Designing a nanobody against a cellobiose transporter subunit

The target is the PTS system cellobiose-specific transporter subunit IIA from Bacillota.

Target sequence: MTLIMYGGEAKSCAIEAIAAAKKQDFDRAQERLSQAQKTLLQAHHAQAEMLSKEAQGEKTELSLFMVHGQDHLMTSIAFVDLAKEIVDLHKKFDE

Starting nanobody, numbered sequentially along the chain: QVQLQESGGGLVQAGGSLRLSCAASGSTISNNVVGWYRQAPGKQREFVAISRYELSIYAGSVKGRFTISRDNAKNTVYLQMNSLEPEDTAVYYCNVFDNRVYYWGQGTQVTVSA

Predicted starting complex, target first:
């Protein structure tokens, strides 16, 4: 659940950043991108913590929810990276 | 293949400082999540710091004392440790998240004497 929540929040922030860039509000676009990246970093921290426990011999039973959460994280990383490039393109068009 | 090599550990008195380095090869760290973890004898490996781009998250026990940073030109991650306490004694490991995989180094020992 946590990875799904962080992924959804990061995508929402990235969408808001693109919308702000379309209105030439690049201060807000950058602020929303920074929030998206912060949310993704929290998701990475949670994921790394789980993997560290498994490396120490604590067995984690794999479930569809865990796989779904991993998918959400991976797709959100790509989405935020693309949103950053889209914001950069809007900046170049405004110059 | 991604390889990580930690260095900079050693023995230091309480209140002292150390800077750990983690040289990476096989992966560029500039866009990747990087981090530091530590493991004290008889304890589980615990989170210390994690970073991507200009953003960082720290464990509460090290916040304000430790700083994670990177030098993209040297492909190296750093951990500046100030105001060290005996409770900071541990093997410190760096990691990098690249292409859906976490890569770990071999660890460097930090010992803080009272």
């Amino acid at each position: 659940m946590t990875l799904i929540m962080y992924g959804g929040e990061a995508k929402s922030c990235a969408i808001e950043a693109i919308a702000a860039a379309k209105k030439q509000d690049f201060d807000r676009a950058q602020e929303r991108l920074s929030q998206a990246q912060k949310t993704l970093l929290q998701a990475h921290h949670a994921q790394a913590e789980m993997l560290s426990k498994e490396a120490q011999g604590e067995k984690t039973e794999l479930s569809l929810f865990m796989v779904h959460g991993q998918d959400h994280l991976m797709t959100s990383i790509a989405f935020v990276d693309l949103a950053k490039e889209i914001v950069d393109l809007h900046k170049k068009f405004d110059e | 293949q991604v390889q990580l090599q930690e260095s900079g550990g050693g023995l230091v008195q309480a209140g002292g400082s150390l800077r750990l380095s983690c040289a990476a090869s096989g992966s560029t760290i500039s866009n990747n999540v990087v981090g530091w973890y530590r493991q004290a004898p008889g304890k589980q490996r615990e989170f210390v710091a994690i970073s991507r781009y200009e953003l960082s998250i720290y464990a509460g026990s090290v916040k304000g004392r430790f700083t994670i940073s990177r030098d993209n030109a040297k492909n190296t991650v750093y951990l500046q440790m100030n105001s060290l306490e005996p409770e900071d004694t541990a093997v410190y490991y760096c990691n990098v998240f690249d292409n859906r995989v976490y890569y770990w180094g071999q660890g460097t020992q930090v010992t803080v004497s009272a």

Every structure and every effect on binding described here is computed, and none is measured.

Is the R100T variant worse at binding than the starting design? No, they are predicted to be comparable. The binder's R100, in CDR3, rests against the target's M74. The variant cannot be placed reliably, so threonine's contacts are unknown, but the result suggests that arginine contributes little here. The starting design remains the best design so far.

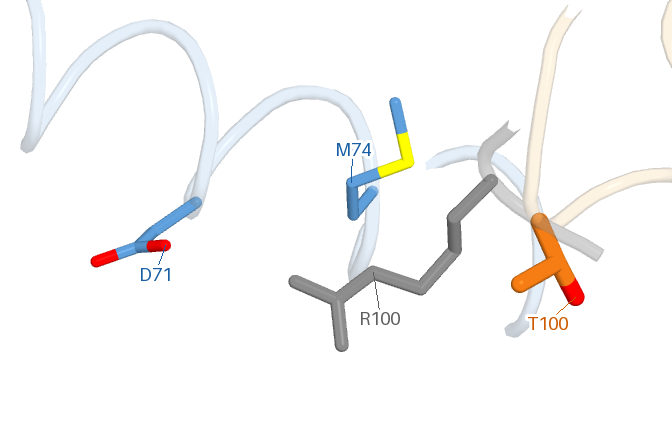
R100T near the target's D71 and M74, with the old side chain in gray, the new one in orange and target residues in blue. In every panel, a dashed line is a polar contact in that particular model; only those that persist from model to model count as bonds in the text.

What is the verdict on R52Y + Y102R? Detrimental, by prediction. The binder's R52, in CDR2, forms a salt bridge with the target's D81, while its Y102, in CDR3, hydrogen-bonds to the target's H44 and Q47 and lies against Q47, A48 and L51. Tyrosine cannot supply the charge for that bridge, but with an uncertain pose and two simultaneous replacements, neither can take the blame alone. Both are dropped.

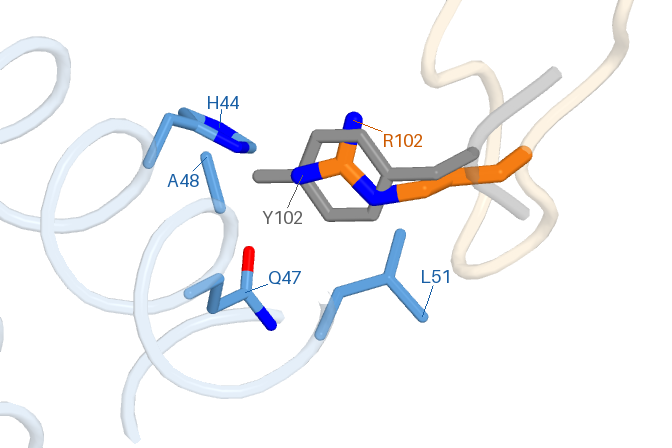
Y102R beside the target's H44, Q47, A48 and L51.

Does Y102H compromise binding relative to the best design so far? No, it is predicted to match it. Histidine offers a smaller ring that can still form hydrogen bonds, though the modelled complex is too uncertain to show whether it inherits tyrosine's contacts with the target's H44 and Q47. Y102 stays.

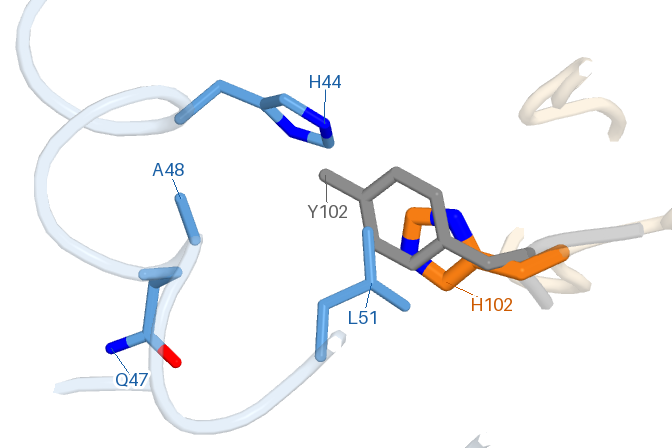
Y102H with the target's H44, Q47, A48 and L51.

In which direction, if any, does R52V move binding? Downward: predicted binding deteriorates. Valine is short and uncharged, so it cannot reproduce arginine's salt bridge to the target's D81. No dependable pose emerges, but this trial changes only position 52, and the missing charge pair is a plausible cause. R52 is retained.

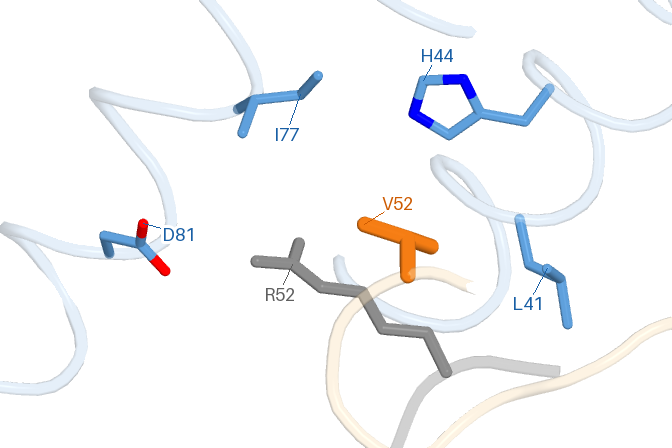
R52V among the target's L41, H44, I77 and D81.

Could one order Y102Q without worrying about losing binding? Yes, predicted binding holds steady. Glutamine gives up tyrosine's hydrogen bonds and only grazes the target's A48 and L51. Those bonds apparently matter less than the structure would suggest. With nothing gained, the replacement is not adopted.

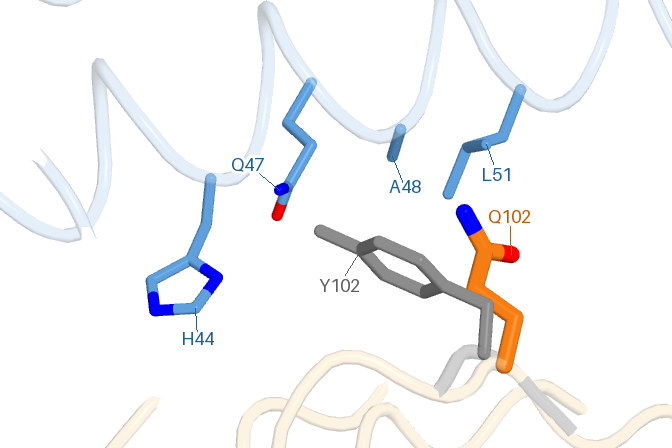
Y102Q next to the target's H44, Q47, A48 and L51.

Is the Y102D variant a weaker binder than the best design so far? No, the two are computed to be about equal. Aspartate makes no lasting contact with the target. The binder also loses framework hydrogen bonds, from Q44 to the target's E58 and from the R45 backbone to the target's Q56, and its I50 no longer meets the target's H44. The contacts do not explain why these losses cost so little. Y102 stays.

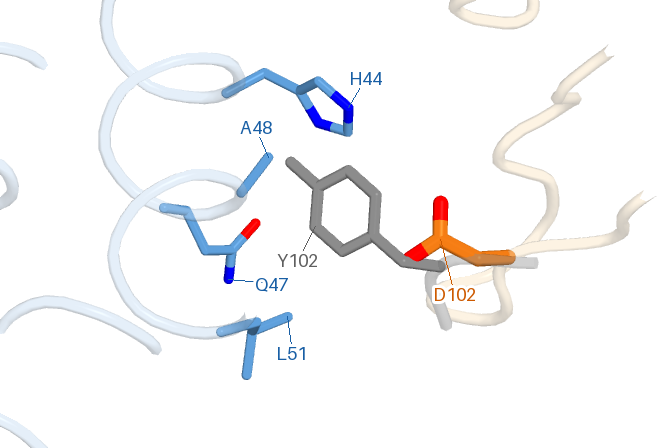
Y102D and the target's H44, Q47, A48 and L51.

What is the verdict on S51W? It is predicted to be detrimental. The binder's S51, in CDR2, only brushes the target's L41, and tryptophan cannot be positioned with confidence. A large ring might crowd the loop that carries the neighboring I50 and R52, though this is conjecture. Serine is kept.

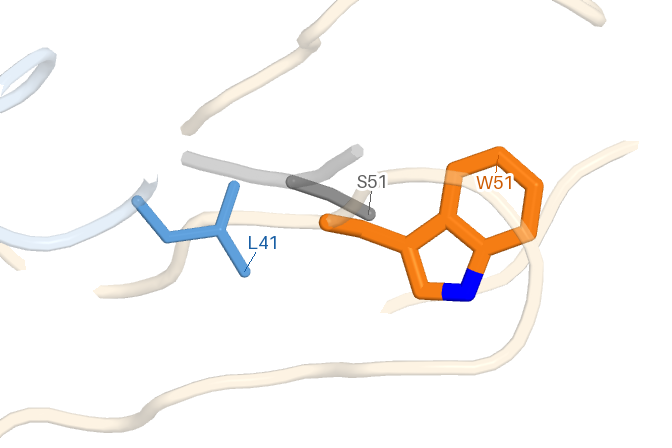
S51W near the target's L41.

Does Y53V + I57M compromise binding? Yes, the prediction says it does. In CDR2, the binder's Y53 leans on the target's Q37, and its I57 covers the target's L41 and Q42. One replacement removes an aromatic ring and the other trades a branched side chain for a flexible one. The pose is unresolved and their effects cannot be separated. Neither is carried forward.

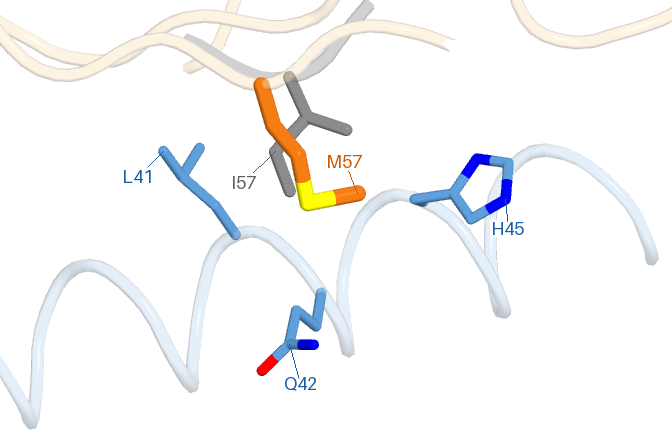
I57M with the target's L41, Q42 and H45.

Which way, if at all, does binding shift with S51V? Downward, in the calculation. Valine is far smaller than tryptophan, yet it too leaves the complex poorly defined. Serine's faint contact with the target's L41 does not account for either result. Both replacements are larger and less polar than serine, so the loop may need its small size or its hydroxyl. S51 remains.

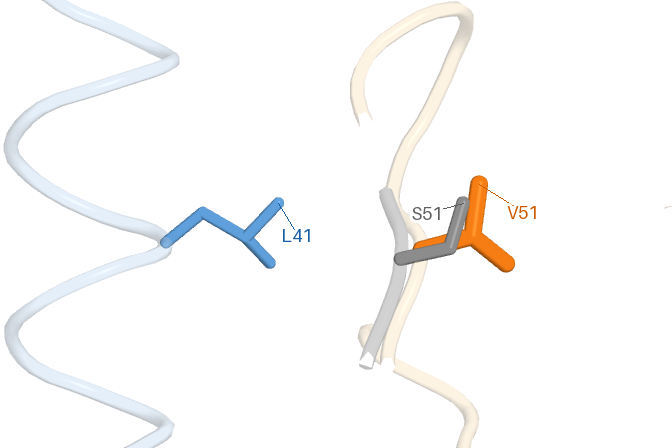
S51V beside the target's L41.

Could one order V33T + Y102W without fear of losing binding? Yes, binding is predicted to improve. In CDR1, the binder's V33 touches the target's L41 and H44; threonine lets go of L41 but stays against H44 and adds a hydrogen bond to it. At position 102, tryptophan gives up tyrosine's hydrogen bonds to H44, keeps the one to Q47, and spreads over H44, A48 and L51. The binder's framework Y37 also gains a hydrogen bond to the target's E49.

A hydroxyl and a broad ring may both suit the target's polar, aromatic H44, but neither replacement is tested alone, so the credit is shared. This becomes the best design so far.

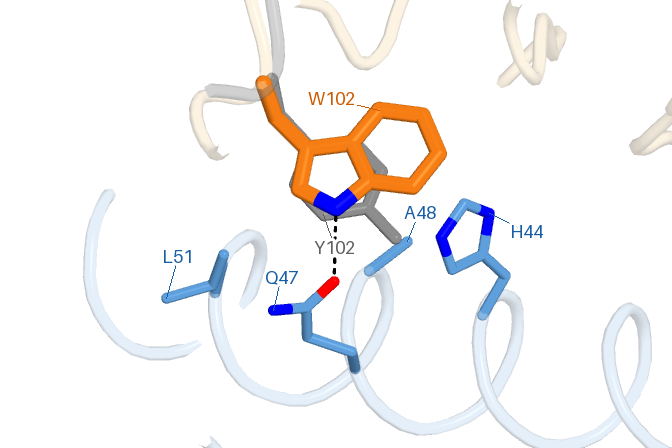
Y102W alongside the target's H44, Q47, A48 and L51.

Is the R52K variant worse at binding than the best design so far? No, it is predicted to be better. Lysine preserves the salt bridge to the target's D81, and the binder's adjacent Y53 now also settles against the target's L40 and D81. Lysine's slimmer tip may leave the tyrosine more room while still supplying a positive charge. K52 is carried forward.

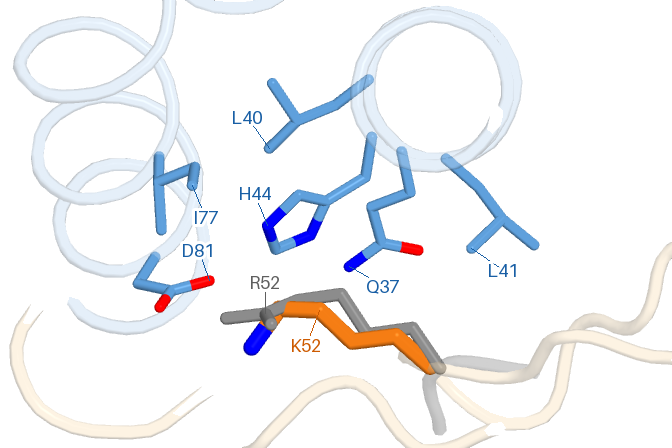
R52K among the target's Q37, L40, L41, H44, I77 and D81.

What is the verdict on Y53Q? Detrimental, as modelled. The binder's Y53 lies against the target's Q37, L40 and D81 and hydrogen-bonds to D81, whereas glutamine touches only K84. Elsewhere, the binder's Y37 moves its hydrogen bond from the target's E49 to the H45 backbone, its F47 backbone bonds to E49, and its W102 leaves L51. The new contacts apparently cannot make up for the lost ring and hydroxyl, and Y53 stays.

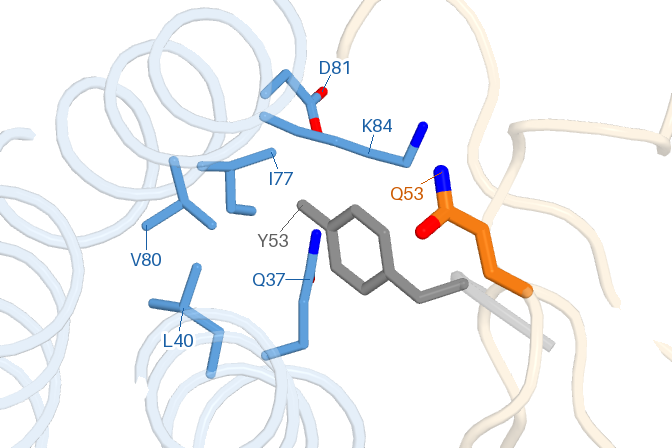
Y53Q with the target's Q37, L40, I77, V80, D81 and K84.

Does Y53K compromise binding? Yes, it is predicted to. Although the target's acidic D81 is nearby, lysine finds no stable partner, and the binder's Y37 loses its bond to the target's E49. Together with the glutamine result, this suggests that a flexible polar chain is a poor stand-in for tyrosine's flat surface. The replacement is discarded.

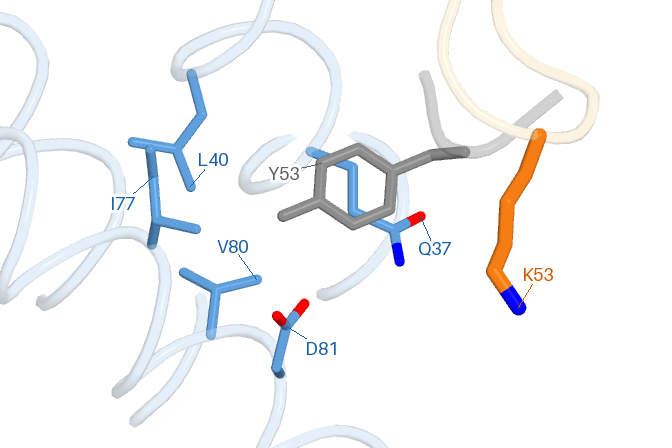
Y53K near the target's Q37, L40, I77, V80 and D81.

In which direction, if any, does I50V take binding? Downward, according to the prediction. At this CDR2 position, valine touches the same target residues as isoleucine, L41 and H45, but the binder's Y37 again loses its bond to the target's E49. With one carbon fewer, valine may fill the space less snugly. I50 is retained.

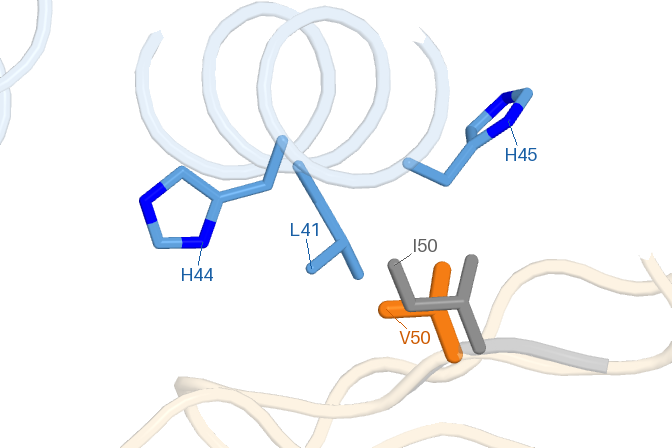
I50V against the target's L41, H44 and H45.

Could one order L55V without risking binding? Yes, it is expected to improve. The binder's L55, in CDR2, meets the target's Q37 and K38, and valine extends that contact to S34 and L41. The compact side chain may let the loop sit closer to the helix.

Other contacts rearrange too. The binder's Y37 switches its hydrogen bond from the target's E49 to the H45 backbone, its F47 backbone bonds to E49, and its Q44 reaches the target's K53, while its Y53 no longer presses against L40 and D81. The V55 variant is now the best design so far.

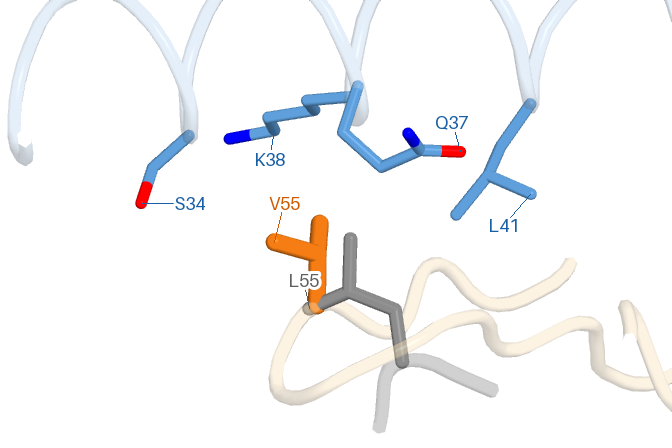
L55V along the target's S34, Q37, K38 and L41.

Is the V55T variant worse at binding? No, the predictions are comparable. Threonine has nearly valine's shape and keeps the contacts with the target's Q37, K38 and L41, losing only S34. A compact, branched shape seems to matter more here than a fully nonpolar surface. V55 stays.

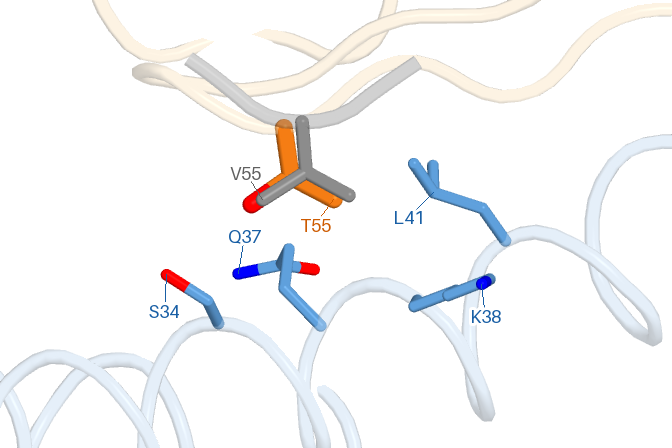
V55T beside the target's S34, Q37, K38 and L41.

What is the verdict on K52Y? Strongly detrimental, by prediction. The binder's K52 touches the target's Q37 and forms the salt bridge with D81. Tyrosine lies against Q37, L40 and L41 and offers D81 only a neutral hydrogen bond. The binder's W102 regains the target's L51, but its Y37 loses its hold on H45 and E49, and its Q44 leaves K53. As with valine at this position, the likeliest problem is the missing positive charge, which extra surface contact does not offset. K52 is kept.

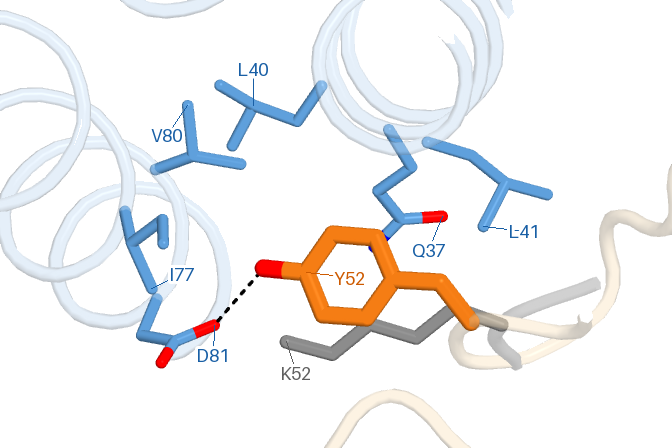
K52Y among the target's Q37, L40, L41, I77, V80 and D81.

Does R100M compromise binding? No, it is a predicted improvement. In the best design so far, the binder's R100 has no persistent contact with the target, and methionine just skims the target's M74. A long, nonpolar side chain may suit that neighbor better than a charged arginine or the short threonine tried in the starting design, but so light a touch does not fully explain the gain. M100 is carried forward.

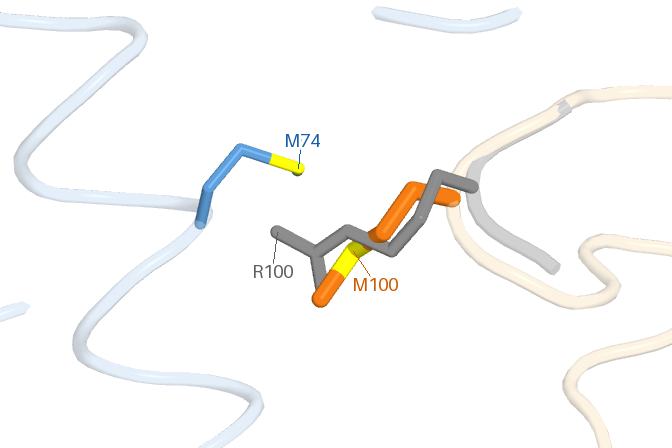
R100M near the target's M74.

The best design overall carries V33T + R52K + L55V + R100M + Y102W. It is predicted to bind far better than the starting design, with moderate confidence in the modelled interface.

Final sequence: QVQLQESGGGLVQAGGSLRLSCAASGSTISNNTVGWYRQAPGKQREFVAISKYEVSIYAGSVKGRFTISRDNAKNTVYLQMNSLEPEDTAVYYCNVFDNMVWYWGQGTQVTVSA

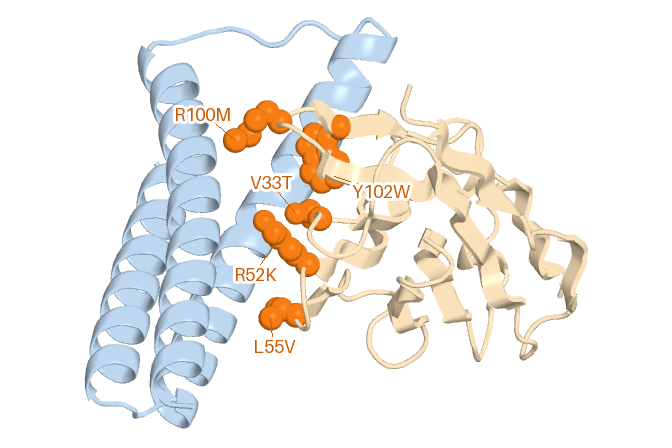
The final complex, with the target in pale blue, the binder in pale orange and the side chains that differ from the start as orange spheres.

The predictions favor a binder that follows the target's helix from S34 to S52 and also engages D81. The clearest preference is a positive charge at binder position 52 to pair with D81, with lysine ahead of arginine. Beside it, position 53 favors tyrosine, which lies against the target's Q37 and hydrogen-bonds to D81. Around the target's L41, the predictions favor isoleucine at binder position 50 and a compact valine or threonine at 55, with I57 also contributing contact.

The target's H44 is met by the binder's T33, F97 and W102. Threonine and tryptophan are favored as a pair, although position 102 accepts several polar residues. Methionine is preferred at position 100, near the target's M74. The framework residues Y37, Q44, R45, F47 and W104 extend the modelled interface from the target's H45 to E58. The predictions argue against a neutral residue at binder position 52, a flexible polar chain at 53, a shorter side chain at 50, and a larger, nonpolar one at 51.